# Designing a nanobody against a PrtN family protein

The target is a pyocin activator PrtN family protein from Halorhodospira.

Target sequence: MTSRSPTLLLLMAEHEYRTTLTVEEAGERYWGYTPAHARRLANEGTFPIPAFRAAESRKAPWLVLVSDLAEHLDTCRARAVKEREELRKVSA

Starting nanobody, numbered sequentially along the chain: QVQLQESGGGLVQPGGSLRLSCAASGSISSLDWVGWYRQAPGKQREPVAISLSEDDTVYAEPVKGRFTISRDNAQNKVYLQMNSLKPEDTAVYYCWLNRLVENTSSWGQGTQVTVSS

Everything said here about structures and binding comes from computational prediction, not from measurement.

Design 1. With N103->D/T104->I in the nanobody's CDR3, predicted affinity rises. D103 keeps the asparagine's hydrogen bonds to target T19 and T20, and now also rests against target R18 and T19. A negative charge plausibly suits a spot beside an arginine. Position 104 has no steady contact before or after, while nearby V101 gains one with target A54. The two substitutions cannot be judged separately, and both enter the running best.

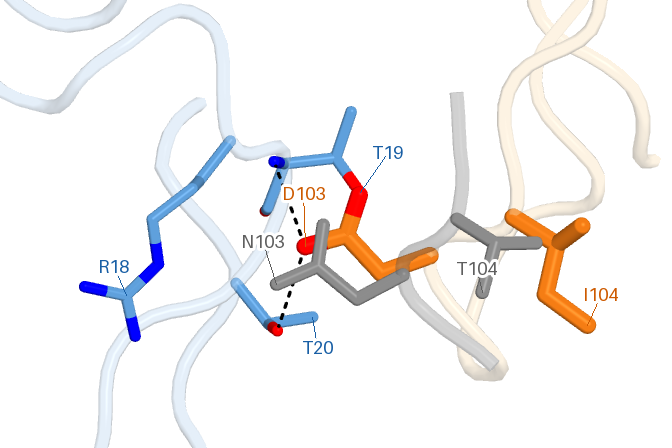
N103->D/T104->I near target R18, T19 and T20, with old side chains in gray, new ones in orange and target residues in blue. The close-ups each come from a single predicted structure, whose polar contacts are dashed; only those that persist from model to model count as bonds in the text.

Design 2. D56->E/D103->Y is expected to reduce affinity sharply. In the running best, D56 in CDR2 forms a salt bridge with target R4, and D103 hydrogen-bonds to target T19 and T20. Glutamate keeps the charge with a longer reach, whereas tyrosine puts a large ring in a small polar site. The variant has no reliable modelled position on the target, so the cause is uncertain.

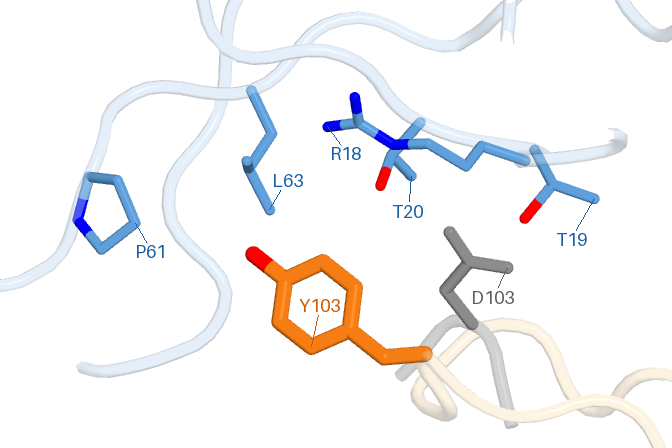
D103->Y overlaid on the earlier design's pose, near target R18, T19 and T20.

Design 3. Predicted affinity falls steeply with V58->M/Y59->W/N98->L. In CDR2, V58 lies against target R4 and L9, and Y59 against target S3; both replacements are larger. In CDR3, leucine cannot supply N98's side-chain hydrogen bond to target T19. Crowding or the missing bond could be responsible, but the complex is too uncertain to tell.

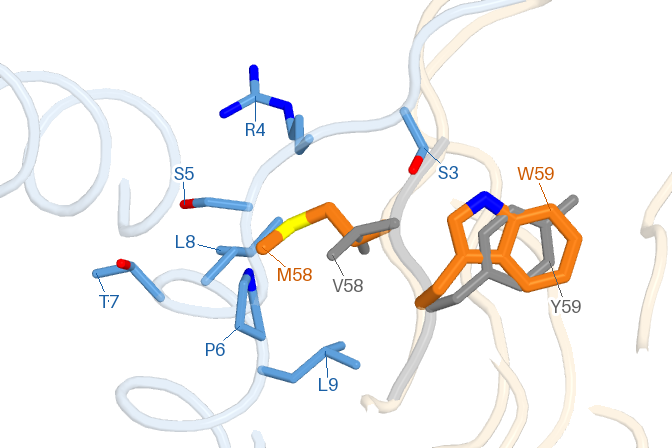
V58->M/Y59->W superimposed on the earlier design's pose, beside target S3, R4 and L9.

Design 4. D56->Y/W96->Y/N98->H brings a large fall in predicted affinity. It removes the charge that pairs with target R4, shrinks the CDR3 ring that covers target M12 and T19, and puts a bulkier partner beside T19. No dependable binding arrangement emerges, so the new contacts are unknown.

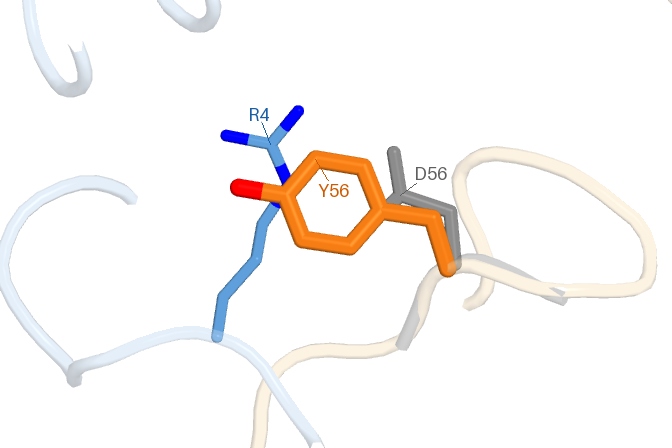
D56->Y placed on the earlier design's pose, next to target R4.

Design 5. The single CDR3 substitution L100->V is expected to enhance affinity. Leucine sat against target T19 and L65, while valine only grazes these and T20. W96 also loses its contact with target M12, and D103 its hydrogen bond to target T20. The contacts don't explain the gain, though a shorter, branched side chain may suit the loop's shape. V100 joins the running best.

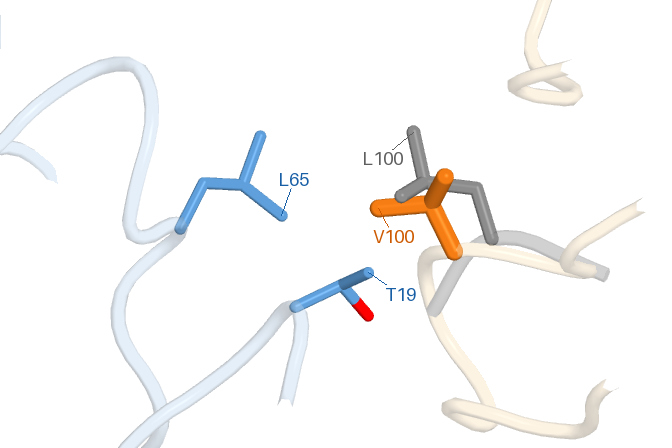
L100->V beside target T19 and L65.

Design 6. Predicted affinity rises with S29->R/V101->I/E102->W. Like the valine before it, I101 meets target F52 and A54, and its extra carbon may fill this hydrophobic patch better. W102 brushes target A54, where glutamate had no steady contact. Position 29 in CDR1 has no lasting contact in either form. Credit cannot be divided among the three, and all are carried forward.

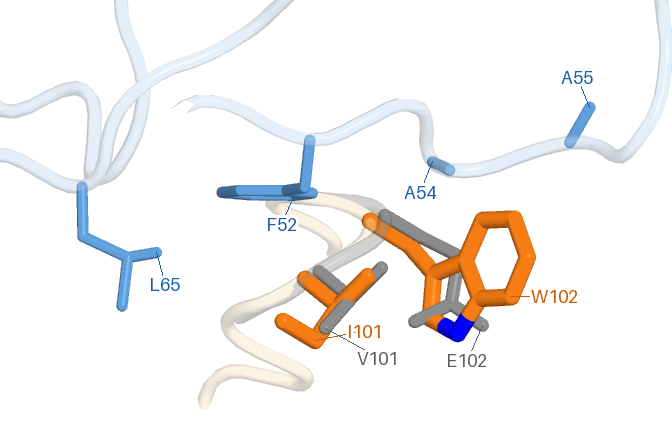
V101->I/E102->W near target F52 and A54.

Design 7. D103->T makes predicted affinity fall sharply. Aspartate lay against target R18 and T19 and hydrogen-bonded to T19, including its backbone. Threonine gives all this up for a contact with target T20, and I101 loses target F52. Being small and polar is apparently not enough here: the site seems to need a group that reaches T19.

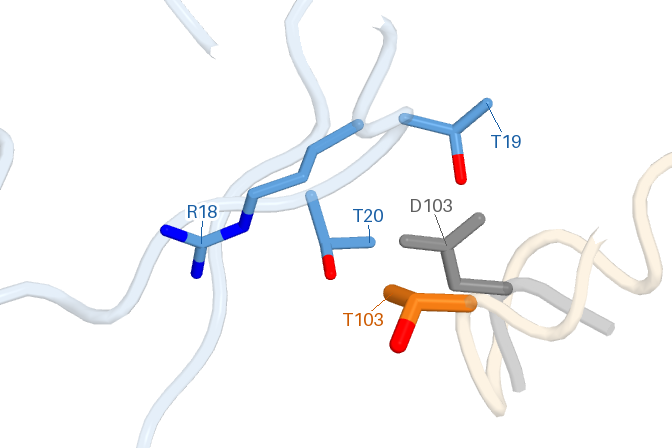
D103->T alongside target R18, T19 and T20.

Design 8. L52->I/D103->G is expected to reduce affinity greatly. In CDR2, isoleucine keeps leucine's contact with target L8 but not with target R4, and D56 stops nestling against R4 too. Glycine has no side chain for hydrogen bonding and hardly reaches target T19. Both sites lose contacts, so either substitution could account for the result.

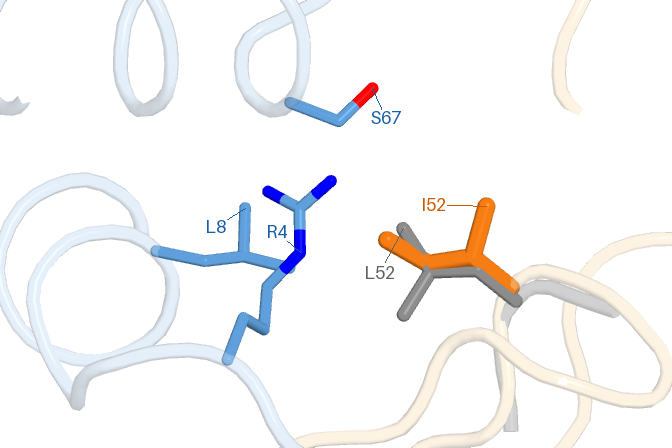
L52->I near target R4, L8 and S67.

Design 9. For Y59->D/W96->F, predicted affinity falls a long way. Tyrosine leaned on target S3, whereas aspartate only skims S3 and L9. The smaller ring at 96 leaves target T19 and just grazes M12, and D103 sits less closely against T19. The large aromatics probably cover surface that these replacements cannot.

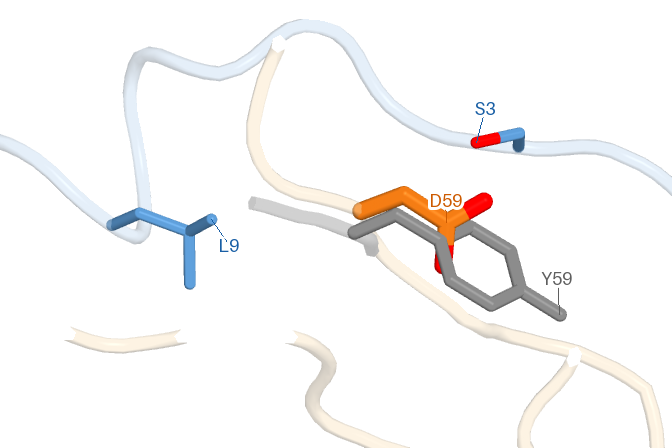
Y59->D beside target S3 and L9.

Design 10. A steep fall in predicted affinity follows I50->L/D56->S/W96->L. In CDR2, L50 extends isoleucine's contact with target M12 to L8 and L9, and elsewhere D103 gains a salt bridge with target R18. But serine gives up the salt bridge to target R4, L96 leaves target T19, and Y59 and I101 lose target S3 and F52, respectively. The new contacts seem unable to offset these losses.

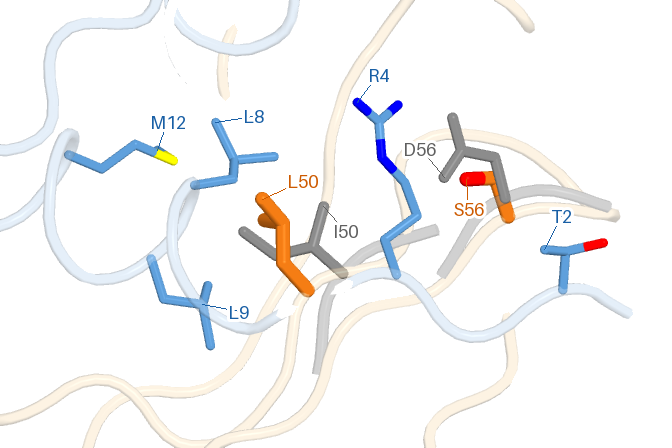
I50->L/D56->S near target R4, L8, L9 and M12.

Design 11. T57->S/V58->Y in CDR2 is expected to reduce affinity substantially. Y58 adds target L8 to valine's contacts with R4 and L9. However, the backbone-to-backbone hydrogen bond between position 57 and target R4 disappears, L52 and D56 loosen against R4, and Y59 loses target S3. Since serine has the same backbone as threonine, the lost bond suggests a shift in the loop, perhaps to make room for tyrosine.

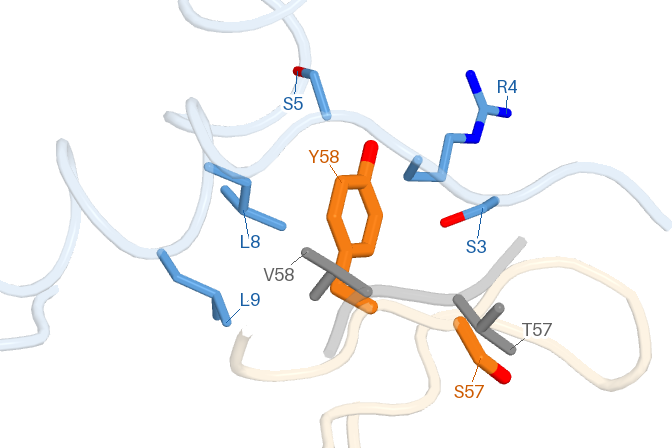
V58->Y/T57->S along target S3, R4, L8 and L9.

Design 12. Predicted affinity falls heavily with N98->Y/W102->I/D103->Y. Both N98 and D103, which hydrogen-bond to target T19, become bulky aromatics, while position 102 had only a light touch on target A54. Crowding around T19 is a reasonable guess, but the variant cannot be placed on the target with confidence.

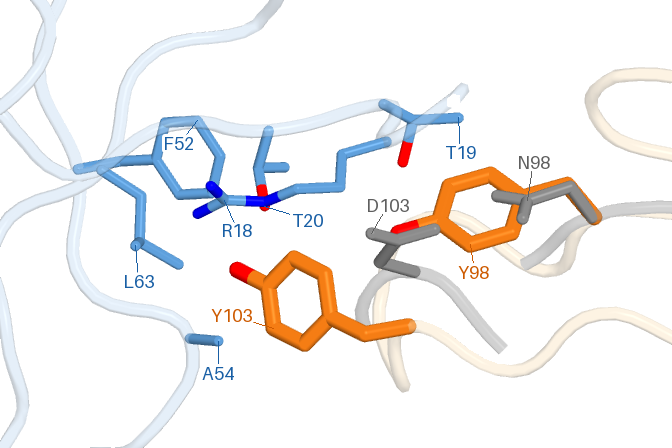
D103->Y/N98->Y laid over the earlier design's pose, around target R18, T19 and T20.

Design 13. On its own, N98->K is expected to reduce affinity considerably. Lysine lies along target T19 but trades asparagine's hydrogen bond to it for one to the backbone of target Y17. W96 moves from T19 to target M12, and D103 fits less snugly against T19. The long side chain appears to disturb the whole cluster around this threonine.

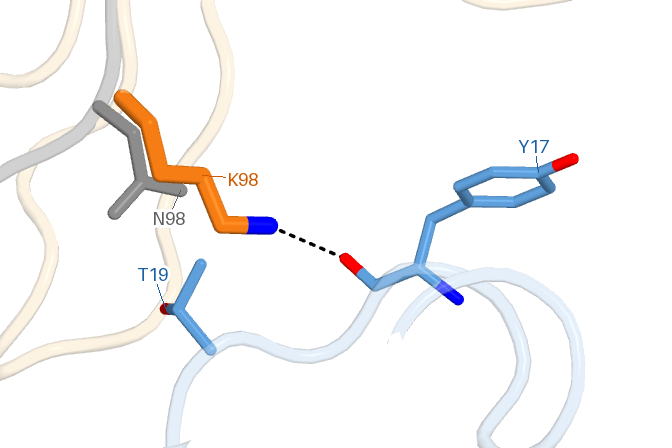
N98->K near target Y17 and T19.

Design 14. With I50->V/Y59->R/I101->W, the fall in predicted affinity is large. Position 50 exchanges target M12 for L9, R59 only brushes the target S3 that tyrosine rested on, and W101 keeps target F52 but loses A54. Framework residues R45 and E61 gain contacts with target Y17 and P6, respectively. The nanobody may be sitting differently, but no single substitution can be blamed.

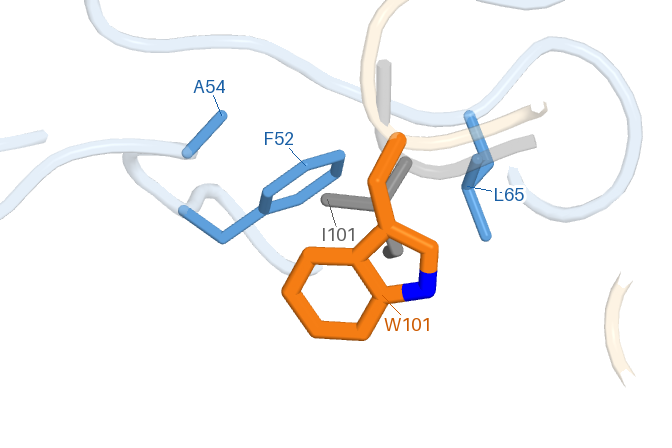
I101->W beside target F52, A54 and L65.

Design 15. L52->E sends predicted affinity sharply down. Glutamate forms a salt bridge with target R4 and a hydrogen bond to target S67, but gives up leucine's hydrophobic contact with target L8. D56 loses its own salt bridge to R4, and Y59 its contact with target S3. The new acid seems to compete with the existing one, so the salt bridge merely changes hands.

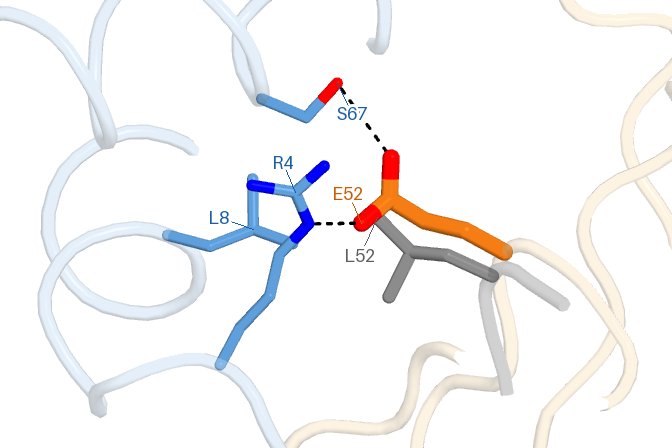
L52->E among target R4, L8 and S67.

Design 16. W102->L/D103->N is expected to reduce affinity. Leucine grazes target A54 much as tryptophan did, though I101 loses its contact there. Asparagine keeps a hydrogen bond to target T19, but lacks aspartate's bond to the T19 backbone and its close fit against R18 and T19. Retaining part of that bonding may be why the loss is milder than with threonine at 103.

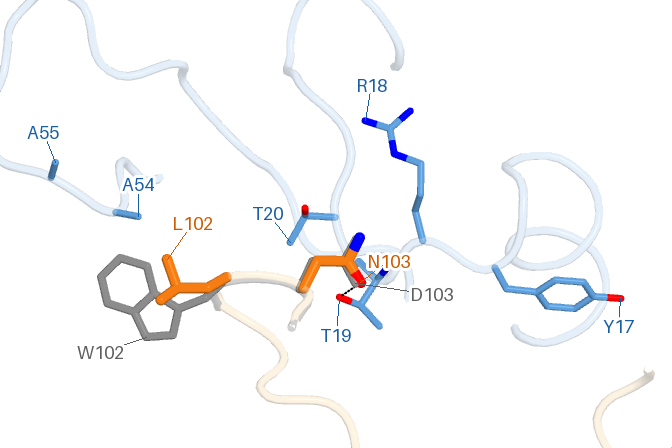
D103->N/W102->L near target R18, T19 and A54.

The best design overall is design 6, which carries S29->R/L100->V/V101->I/E102->W/N103->D/T104->I. Its interface is modelled with confidence, and its predicted affinity is far above that of the starting nanobody.

Final sequence: QVQLQESGGGLVQPGGSLRLSCAASGSIRSLDWVGWYRQAPGKQREPVAISLSEDDTVYAEPVKGRFTISRDNAQNKVYLQMNSLKPEDTAVYYCWLNRVIWDISSWGQGTQVTVSS

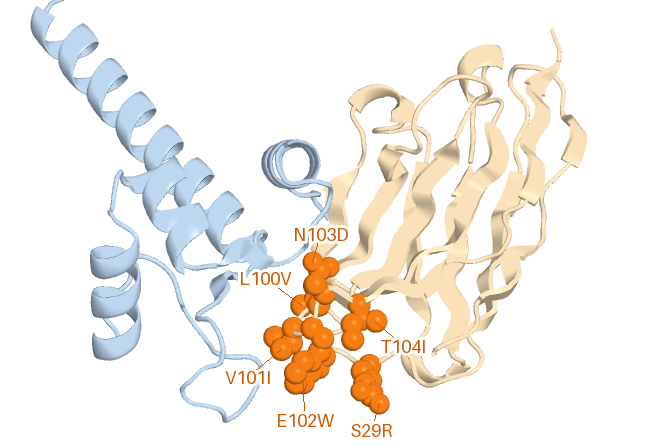
The final complex, with the target in pale blue, the nanobody in pale orange and the side chains that differ from the start as orange spheres.

Along the target's N-terminal stretch, the predictions favor leaving CDR2 as it is. Target R4 takes a salt bridge from D56 and a backbone hydrogen bond from T57, while Y59 covers target S3. The target's L8, L9 and M12 suit hydrophobic partners, supplied by W33, P47, I50, L52 and V58. W33 also reaches target T19, V66 and S67, although neither it nor P47 was varied.

Around target T19, the predictions favor compact hydrogen-bonding side chains, asparagine at 98 and aspartate at 103, with tryptophan at 96 and valine rather than leucine at 100. In the final model, V100 rests against T19 and bonds to it through its own backbone. Target F52 and A54 appear to suit a medium-sized hydrophobic residue such as I101. R29, W102 and I104 make little or no contact, and their individual value is unknown.

The clearest things to avoid, each tested alone, are glutamate at 52, lysine at 98 and threonine at 103. Combinations that put large rings at 98 or 103, shrink W96 or replace D56 or Y59 are also disfavored. Against this target, the predictions tend not to reward a new contact that comes at the expense of the existing network around R4 or T19.